# Substitutions in a minibinder against a transglycosylase SLT domain protein

The target is a transglycosylase SLT domain-containing protein from Iamia majanohamensis.

Target sequence: MKRFLPLLLVAGMLLGATACSPEDISRDAIQKWFPDWAEDKAIRVAHCESRLQPDAVSPGGGNWGLFQINRASWERTVNNMGYDWSQMKDAYINSKVALHIFKVAGNSWQPWGCRHA

Starting binder sequence: DLDEIIERLRELAKRLSKIDPNSEEYFELFLEYASLAWKLARQFGPENADQLRRIFKELDKIIGKPDYSYFDESMLQNVYRNWEDDEEYEEPQ

A model of the two together, with the target as the first chain:
């Protein structure tokens, strides 16, 4: 699998008309990366974390995007995956990084406050 | 057991020290290393964190590149986040 984003990501181009909702894009991004057995819970965790809003940033700027990923903990990992931190508002990149964290934690939602969603 | 995990981590660290940090090979091996280090940290628990930090300092010296500690204090806070609730897991298909 190539590590760069598919051409279907259209950050900033979804506005201006009756475009797909941010929530629809977020669900699509989660379904692209997470295995079938984890999709429903991944959507619930993302909903609890960001309300499925890909552009969410916490007060103070510490947690970014769909899964509210912590910059201090994960920016180096994000860079090693081939992305810049500014791309963490992209639902597909954020979901891919979330899957990585999930796998590092042993196929576990333990790193998230919303782990029981 | 803990000693086997630590020895495996030393072996992985030595391999990582010889690989280009920007390569796909490095990334794949580092995922294995990070997952095992996460497991070790959780088996130690926050009450034994000083001993764990000494082990990670040794491992960081072995890797040598990149020269940043992956399991710094911010990462350890994530490892121990929700410490009392860590028994849940998701089964792979």
């Amino acid at each position: 699998m190539k590590r760069f984003l598919p051409l279907l990501l259209v950050a900033g181009m979804l506005l201006g008309a009756t475009a797909c909702s941010p929530e629809d894009i977020s669900r699509d991004a989660i379904q692209k990366w997470f295995p079938d057995w984890a999709e429903d819970k991944a959507i619930r965790v993302a909903h609890c974390e960001s309300r499925l809003q890909p552009d969410a940033v916490s007060p103070g700027g510490g947690n970014w995007g769909l899964f509210q990923i912590n910059r201090a903990s994960w920016e180096r990992t994000v860079n090693n995956m081939g992305y810049d931190w500014s791309q963490m508002k992209d639902a597909y990149i954020n979901s891919k990084v979330a899957l990585h964290i999930f796998k590092v934690a042993g196929n576990s939602w333990q790193p998230w406050g919303c782990r029981h969603a | 057991d803990l000693d086997e995990i630590i020895e495996r981590l030393r072996e992985l660290a030595k391999r990582l020290s010889k690989i280009d940090p920007n390569s796909e090979e490095y990334f794949e091996l580092f995922l294995e290393y990070a997952s095992l280090a996460w497991k070790l940290a959780r088996q130690f628990g926050p009450e034994n964190a000083d001993q764990l930090r000494r082990i990670f300092k040794e491992l960081d010296k072995i890797i040598g590149k990149p020269d940043y500690s992956y399991f710094d204090e911010s990462m350890l806070q994530n490892v121990y986040r929700n410490w009392e609730d860590d028994e849940e897991y998701e089964e792979p298909q």

All structures and outcomes here are computed predictions, not experimental measurements.

## Step 1: W38V and R81I

The binder's W38, in helix 2, lies against target W74, V104, A105 and P111 and hydrogen bonds to Q110. Binder R81, in helix 4, makes backbone-mediated hydrogen bonds with target Q110 and P111.

The variant ranks lower than its parent, the starting design, and cannot be placed confidently. Valine probably covers too little of the tryptophan's hydrophobic patch, though either substitution could be responsible.

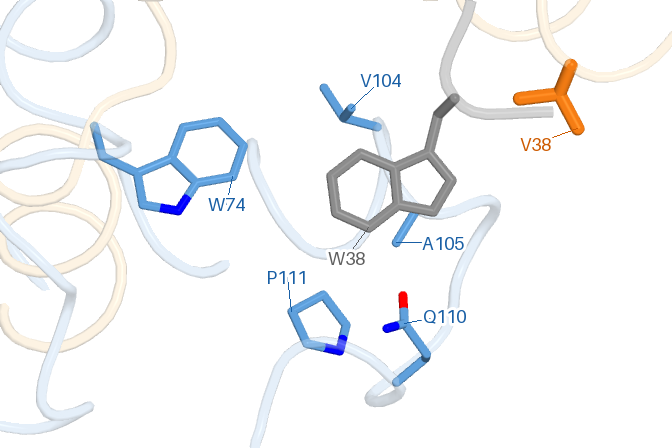
W38V overlaid on the parent's pose, with the old side chain gray, the new one orange, and target W74, V104, A105, Q110 and P111 blue. Each close-up shows one of several predicted models, with close polar atoms joined by dashes; a bond that most other predictions lack is treated as absent in the text.

## Step 2: N82P

Binder N82, in helix 4, hydrogen bonds to the backbone of target Q110 and W112, and both bonds to and rests against R115.

Predicted affinity decreases, and no reliable pose emerges. Proline cannot replace the amide's hydrogen bonds and may also distort the helix.

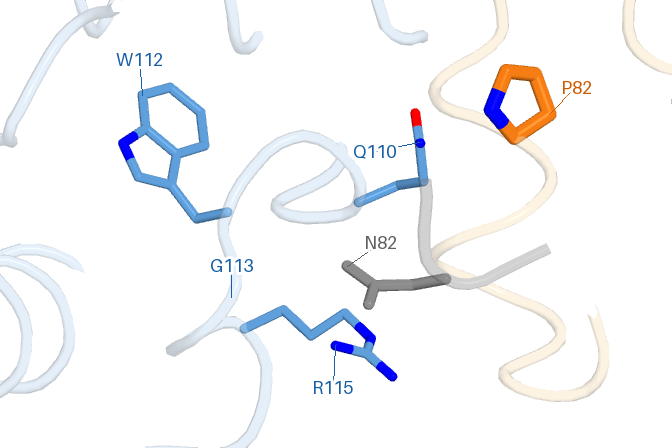
N82P overlaid on the parent's pose, near target Q110, W112 and R115.

## Step 3: A34K and E90S

Binder A34, in helix 2, touches target V104. E90, in the binder's tail, contacts target W37, F102 and W109, forms a salt bridge with K41 and pairs backbones with N107.

This pair ranks lower, with an uncertain binding mode. Lysine may be too long and polar beside V104, while serine gives up the salt bridge. The two effects cannot be separated.

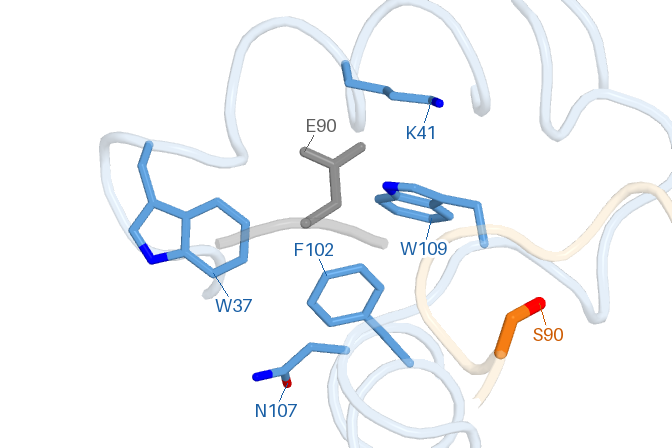
E90S overlaid on the parent's pose, with target W37, K41, F102, N107 and W109.

## Step 4: S74G and P92E

Binder S74, in helix 4, only grazes target A72 and S73. P92, in the tail, leans on target W37.

Predicted affinity increases sharply, and this variant becomes the parent. G74 makes a backbone hydrogen bond to target S73, while E92 has no lasting contact. Removing the serine side chain may let the helix approach more closely, but neither substitution is tested alone.

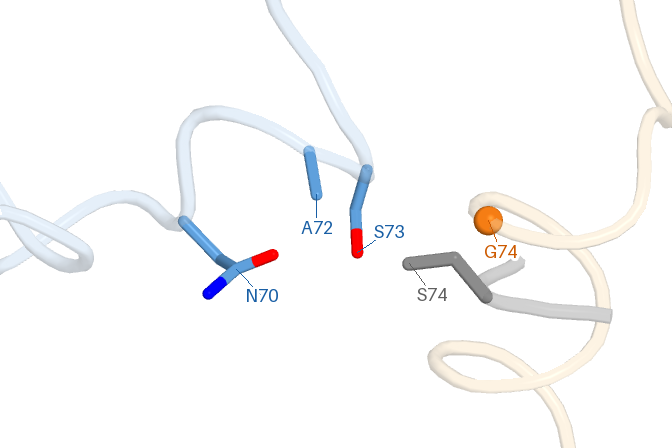
S74G beside target N70, A72 and S73.

## Step 5: Y70L and D85F

The binder's loop residue Y70 sits against target T77 and hydrogen bonds to H100. D85, in its helix 4, forms a salt bridge with target R115.

The result ranks far below the parent and lacks a dependable pose. Both substitutions replace a polar group with hydrocarbon, so the lost hydrogen bond, the lost charge pair or both may explain it.

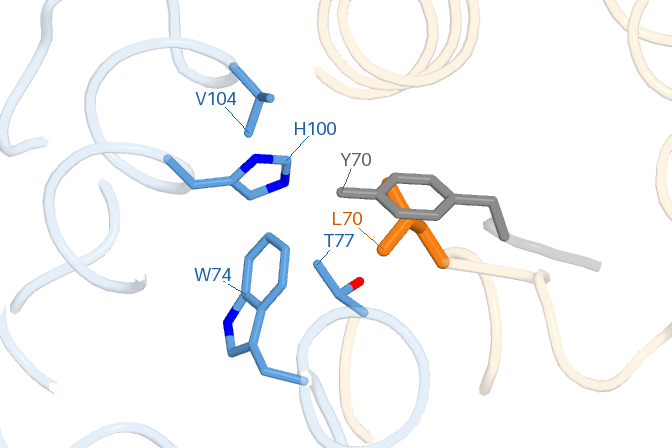
Y70L with target W74, T77, H100 and V104.

## Step 6: L31Y and D67R

Binder L31, in helix 2, rests on target K103. D67, in a binder loop, has no consistent target contact.

The variant ranks much higher and is carried forward. Y31 spreads across target H100, K103 and V104 and hydrogen bonds to H100, while R67 bonds to target N80 through its backbone. Tyrosine plausibly suits this partly polar surface by combining a broad ring with a hydroxyl, though R67 may share the credit.

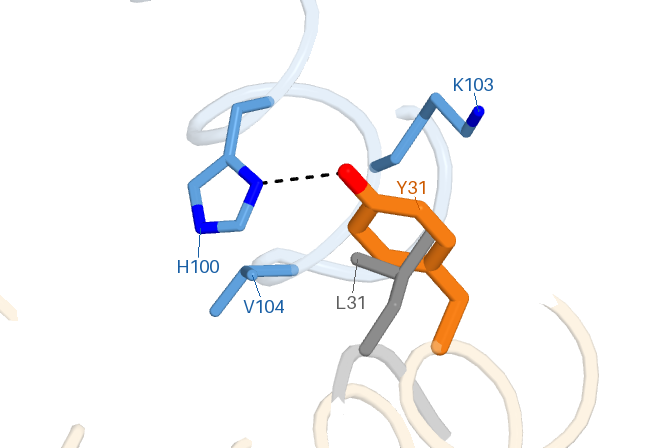
L31Y against target H100, K103 and V104.

## Step 7: M75Y and V79L

Both positions are in the binder's helix 4. M75 packs against target W74, and the backbone of V79 hydrogen bonds to target Q110.

Predicted affinity decreases substantially. The new residues keep those contacts, but binder W38 loses its packing on target W74 and its bond to Q110, and binder N78 comes away from target S73. The added bulk at one or both positions probably crowds these neighbours.

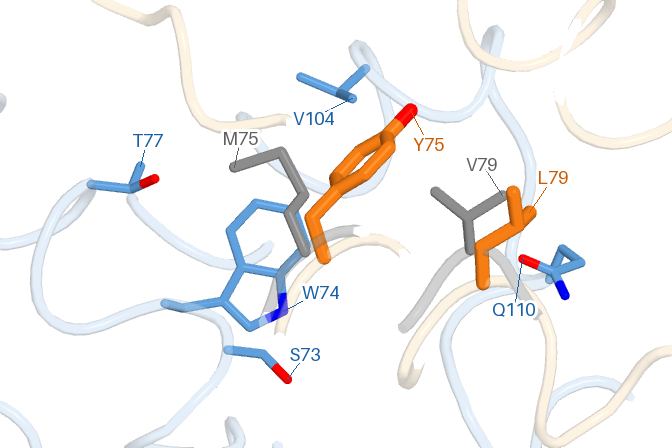
M75Y and V79L with target S73, W74, T77, V104 and Q110.

## Step 8: N82F

In the current parent, binder N82 still hydrogen bonds to target R115 and the backbone of Q110 and W112.

Phenylalanine ranks far lower. Its ring lies against target W112, G113 and R115, and binder Y70 gains contact with target V104, but the asparagine's hydrogen bonds are gone. Extra packing apparently does not compensate for leaving backbone groups without a polar partner.

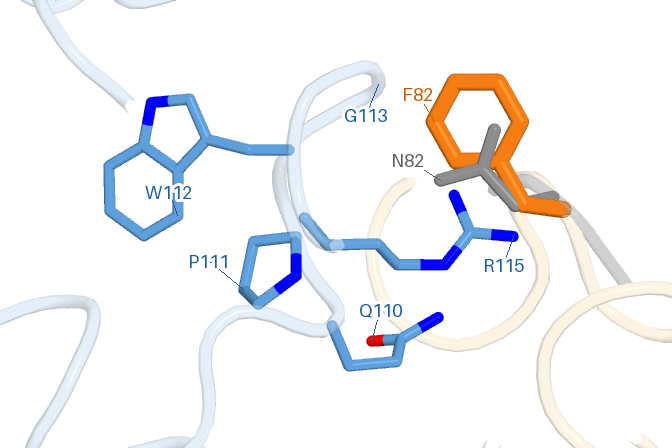
N82F beside target Q110, P111, W112, G113 and R115.

## Step 9: N82L

Leucine now replaces the same binder asparagine, which bonds to the target loop at Q110, W112 and R115.

There is a large decrease in predicted affinity, and the binder has no well-defined placement. Leucine resembles asparagine in shape, which suggests that the amide chemistry is what matters.

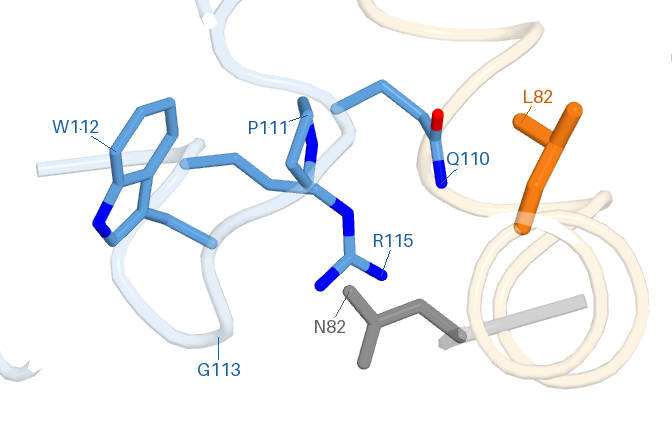
N82L overlaid on the parent's pose, along target Q110 to G113 and R115.

## Step 10: Y31N and R42N

Binder Y31 covers target H100, K103 and V104 and hydrogen bonds to H100. R42, further along helix 2, packs against target Q110.

The double variant ranks much lower, with no trustworthy pose. Asparagine is shorter than either residue and probably cannot reach the same surfaces, but the loss cannot be assigned to one position.

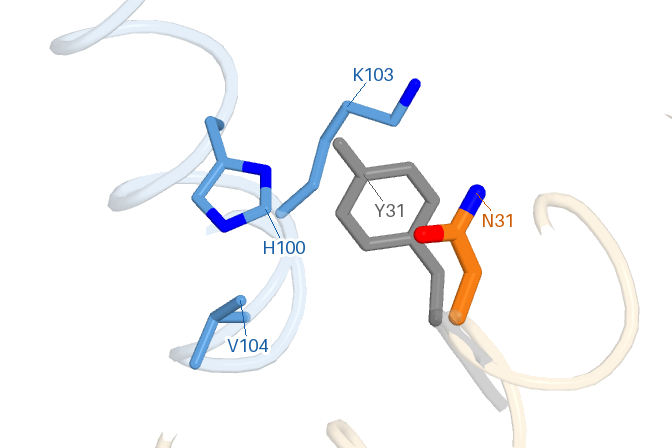
Y31N overlaid on the parent's pose, facing target H100, K103 and V104.

## Step 11: N78A

Binder N78, in helix 4, sits against target S73 and W74.

Predicted affinity increases, making this the new parent. A78 keeps the contact with W74, and binder Q77 gains a hydrogen bond to target S73. Meanwhile binder R81 loses its bond to the target P111 backbone, and binder N82 its bond to R115. A small, helix-favoring methyl group likely fits against the tryptophan better than a polar amide.

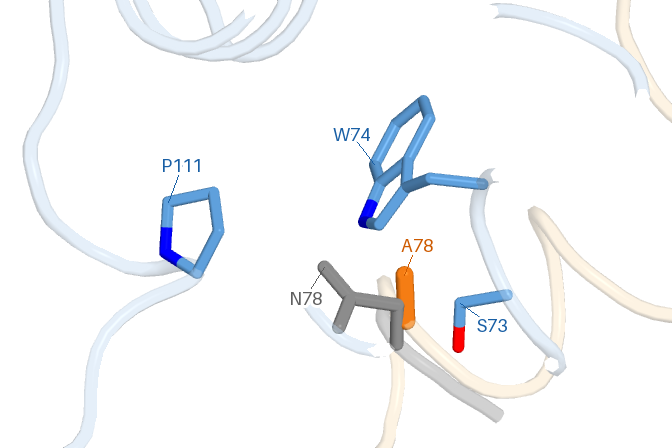
N78A with target S73, W74 and P111.

## Step 12: N82L

Leucine is tried in the new parent, where binder N82 hydrogen bonds to the target Q110 backbone and lies against R115.

Again the variant ranks far lower and cannot be confidently positioned. Even with the asparagine's network reduced, its bond to Q110 seems important.

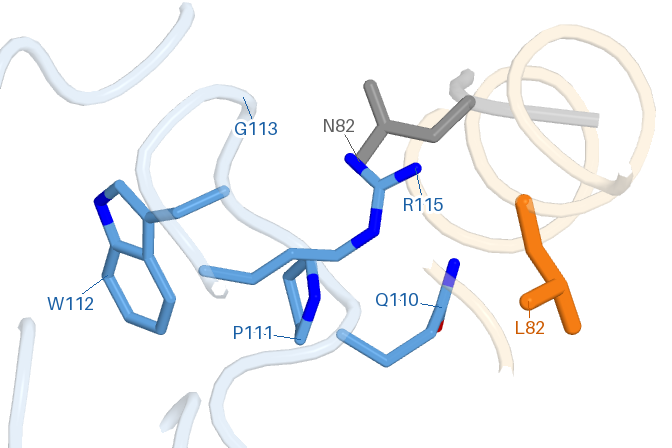
N82L overlaid on the parent's pose, near target Q110, P111, W112, G113 and R115.

## Step 13: Q77A

Binder Q77, in helix 4, hydrogen bonds to target S73.

Predicted affinity is essentially unchanged, and the parent keeps its glutamine. A77 only brushes S73, so that bond appears to be worth little, and it is probably not why N78A helps.

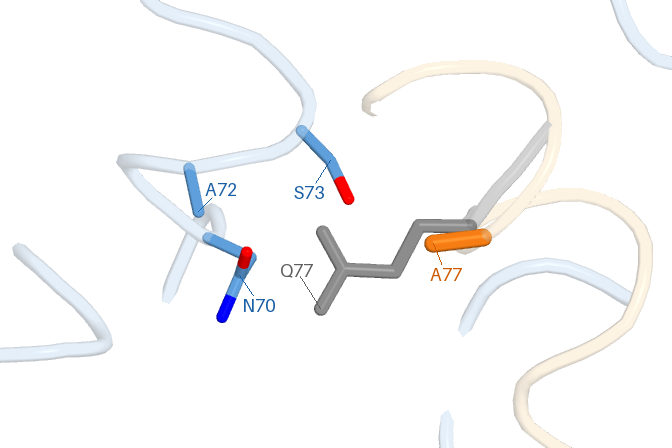
Q77A near target N70, A72 and S73.

## Step 14: N82F and D86P

Binder N82 bonds to the target Q110 backbone and contacts R115. D86, also in helix 4, forms a salt bridge with that arginine.

The combination ranks far below the parent, and the pose moves. F82 hardly reaches Q110, and P86 has no stable contact. Binder W38 trades target W74, V104 and Q110 for the A105 backbone and G106, while binder R67 gains a backbone bond to target N80. Losing the polar anchors probably lets the binder slide. Since N82F is costly alone in an earlier parent, the proline's share is unclear.

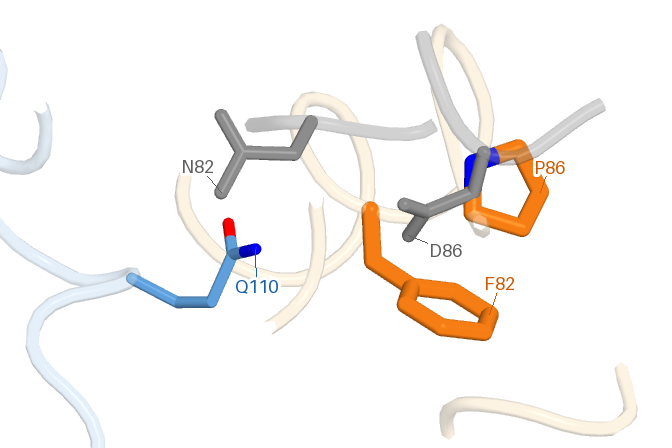
N82F and D86P near target Q110, with the parent laid onto the new pose.

## Step 15: D72R and R81Y

The binder's loop residue D72 forms a salt bridge with target R76. R81, in its helix 4, now hydrogen bonds to target N63.

Predicted affinity decreases steeply, and no convincing pose is found. Arginine at 72 would face a like charge, and tyrosine may not reproduce the bond to N63. This step cannot distinguish the two.

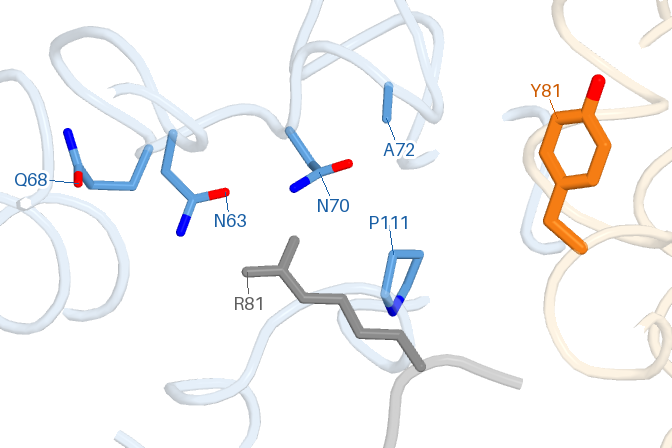
R81Y overlaid on the parent's pose, among target N63, Q68, N70, A72 and P111.

## Step 16: D72R

Here binder D72, the salt-bridge partner of target R76, is changed alone.

The variant ranks much lower. R72 makes no steady contact, and binder G74 and M75 lose their hold on target S73 and W74, respectively. New contacts from binder R67, Y70 and F71 to target N80, R76 and V104 do not make up for this. Charge repulsion likely rearranges the loop. This substitution could account for the previous step's loss, leaving R81Y unresolved.

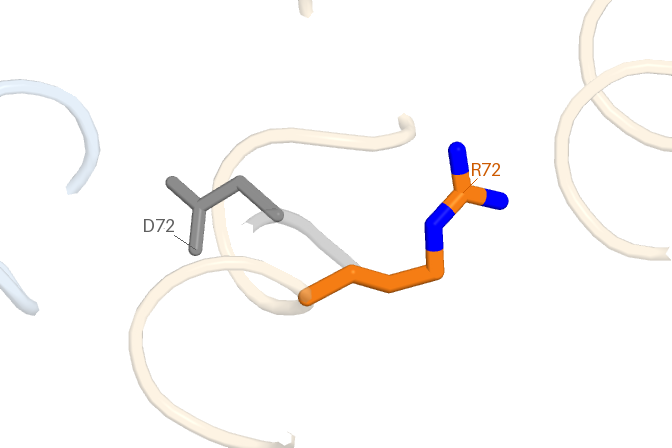
D72R with the parent laid onto the new pose and no target residue close enough to draw.

## Step 17: A34I and A78Y

Binder A34 touches target V104, and binder A78 touches target W74.

Together these substitutions bring a large decrease in predicted affinity and leave the pose uncertain. Both alanines probably occupy tight spaces. That fits the results with A34K and N78A, although only position 78 has been changed alone.

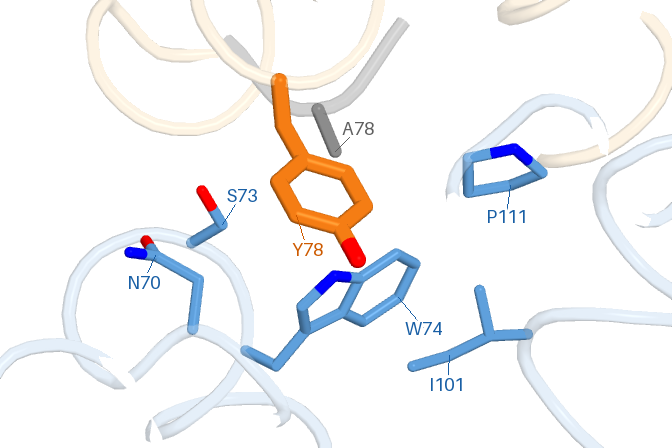
A78Y with target N70, S73, W74, I101 and P111.

## Step 18: Y31R

Binder Y31 hydrogen bonds to target H100 and lies across H100, K103 and V104.

Arginine ranks far lower, without a reliable placement. It removes the aromatic ring and puts a positive charge near K103. Together with the leucine and asparagine variants, this suggests that the site prefers tyrosine's broad surface and hydroxyl.

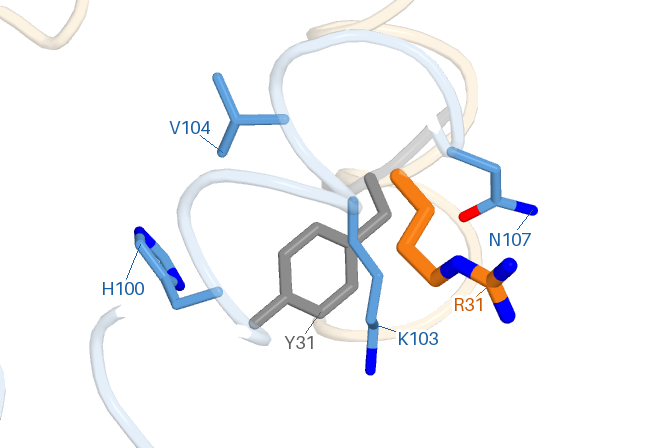
Y31R overlaid on the parent's pose, near target H100, K103, V104 and N107.

## The final design and what this target wants

The best design comes from step 11 and carries L31Y, D67R, S74G, N78A and P92E. It ranks far higher than the start, and its interface is confidently predicted.

Final binder sequence: DLDEIIERLRELAKRLSKIDPNSEEYFELFYEYASLAWKLARQFGPENADQLRRIFKELDKIIGKPRYSYFDEGMLQAVYRNWEDDEEYEEEQ

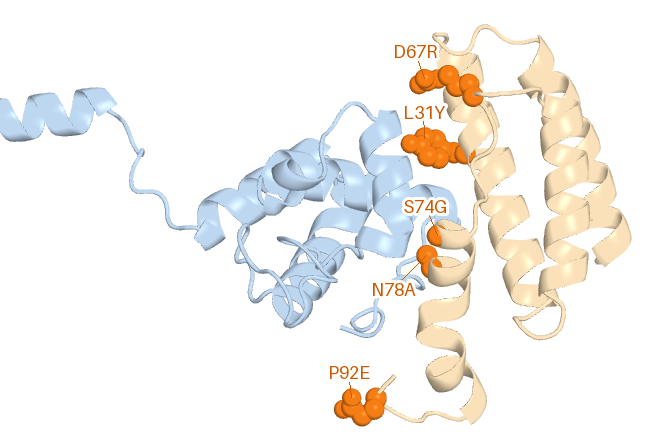
The final complex, with the target pale blue, the binder pale orange and side chains that differ from the start as orange spheres.

The predictions favor aromatic residues on the binder's helix 2: tyrosine at 31 against target H100, K103 and V104, and tryptophan at 38 against W74, V104, A105 and P111, bonding to Q110. Around these, they favor small residues, with alanine at 34 and 78 and glycine at 74, and no extra bulk at M75 and V79. Apart from positions 31 and 78, this evidence comes from paired substitutions.

The clearest polar preferences are asparagine at binder position 82, for the target's Q110 backbone, and aspartate at 72, opposite target R76. Binder D86 pairs with target R115, R81 bonds to N63 and R42 rests on Q110, but none is tested alone. Binder Q77's bond to target S73 appears dispensable.

The predictions argue against nonpolar residues at binder position 82, positive charge at 31 or 72, and larger side chains where the binder approaches target W74 and V104 most closely.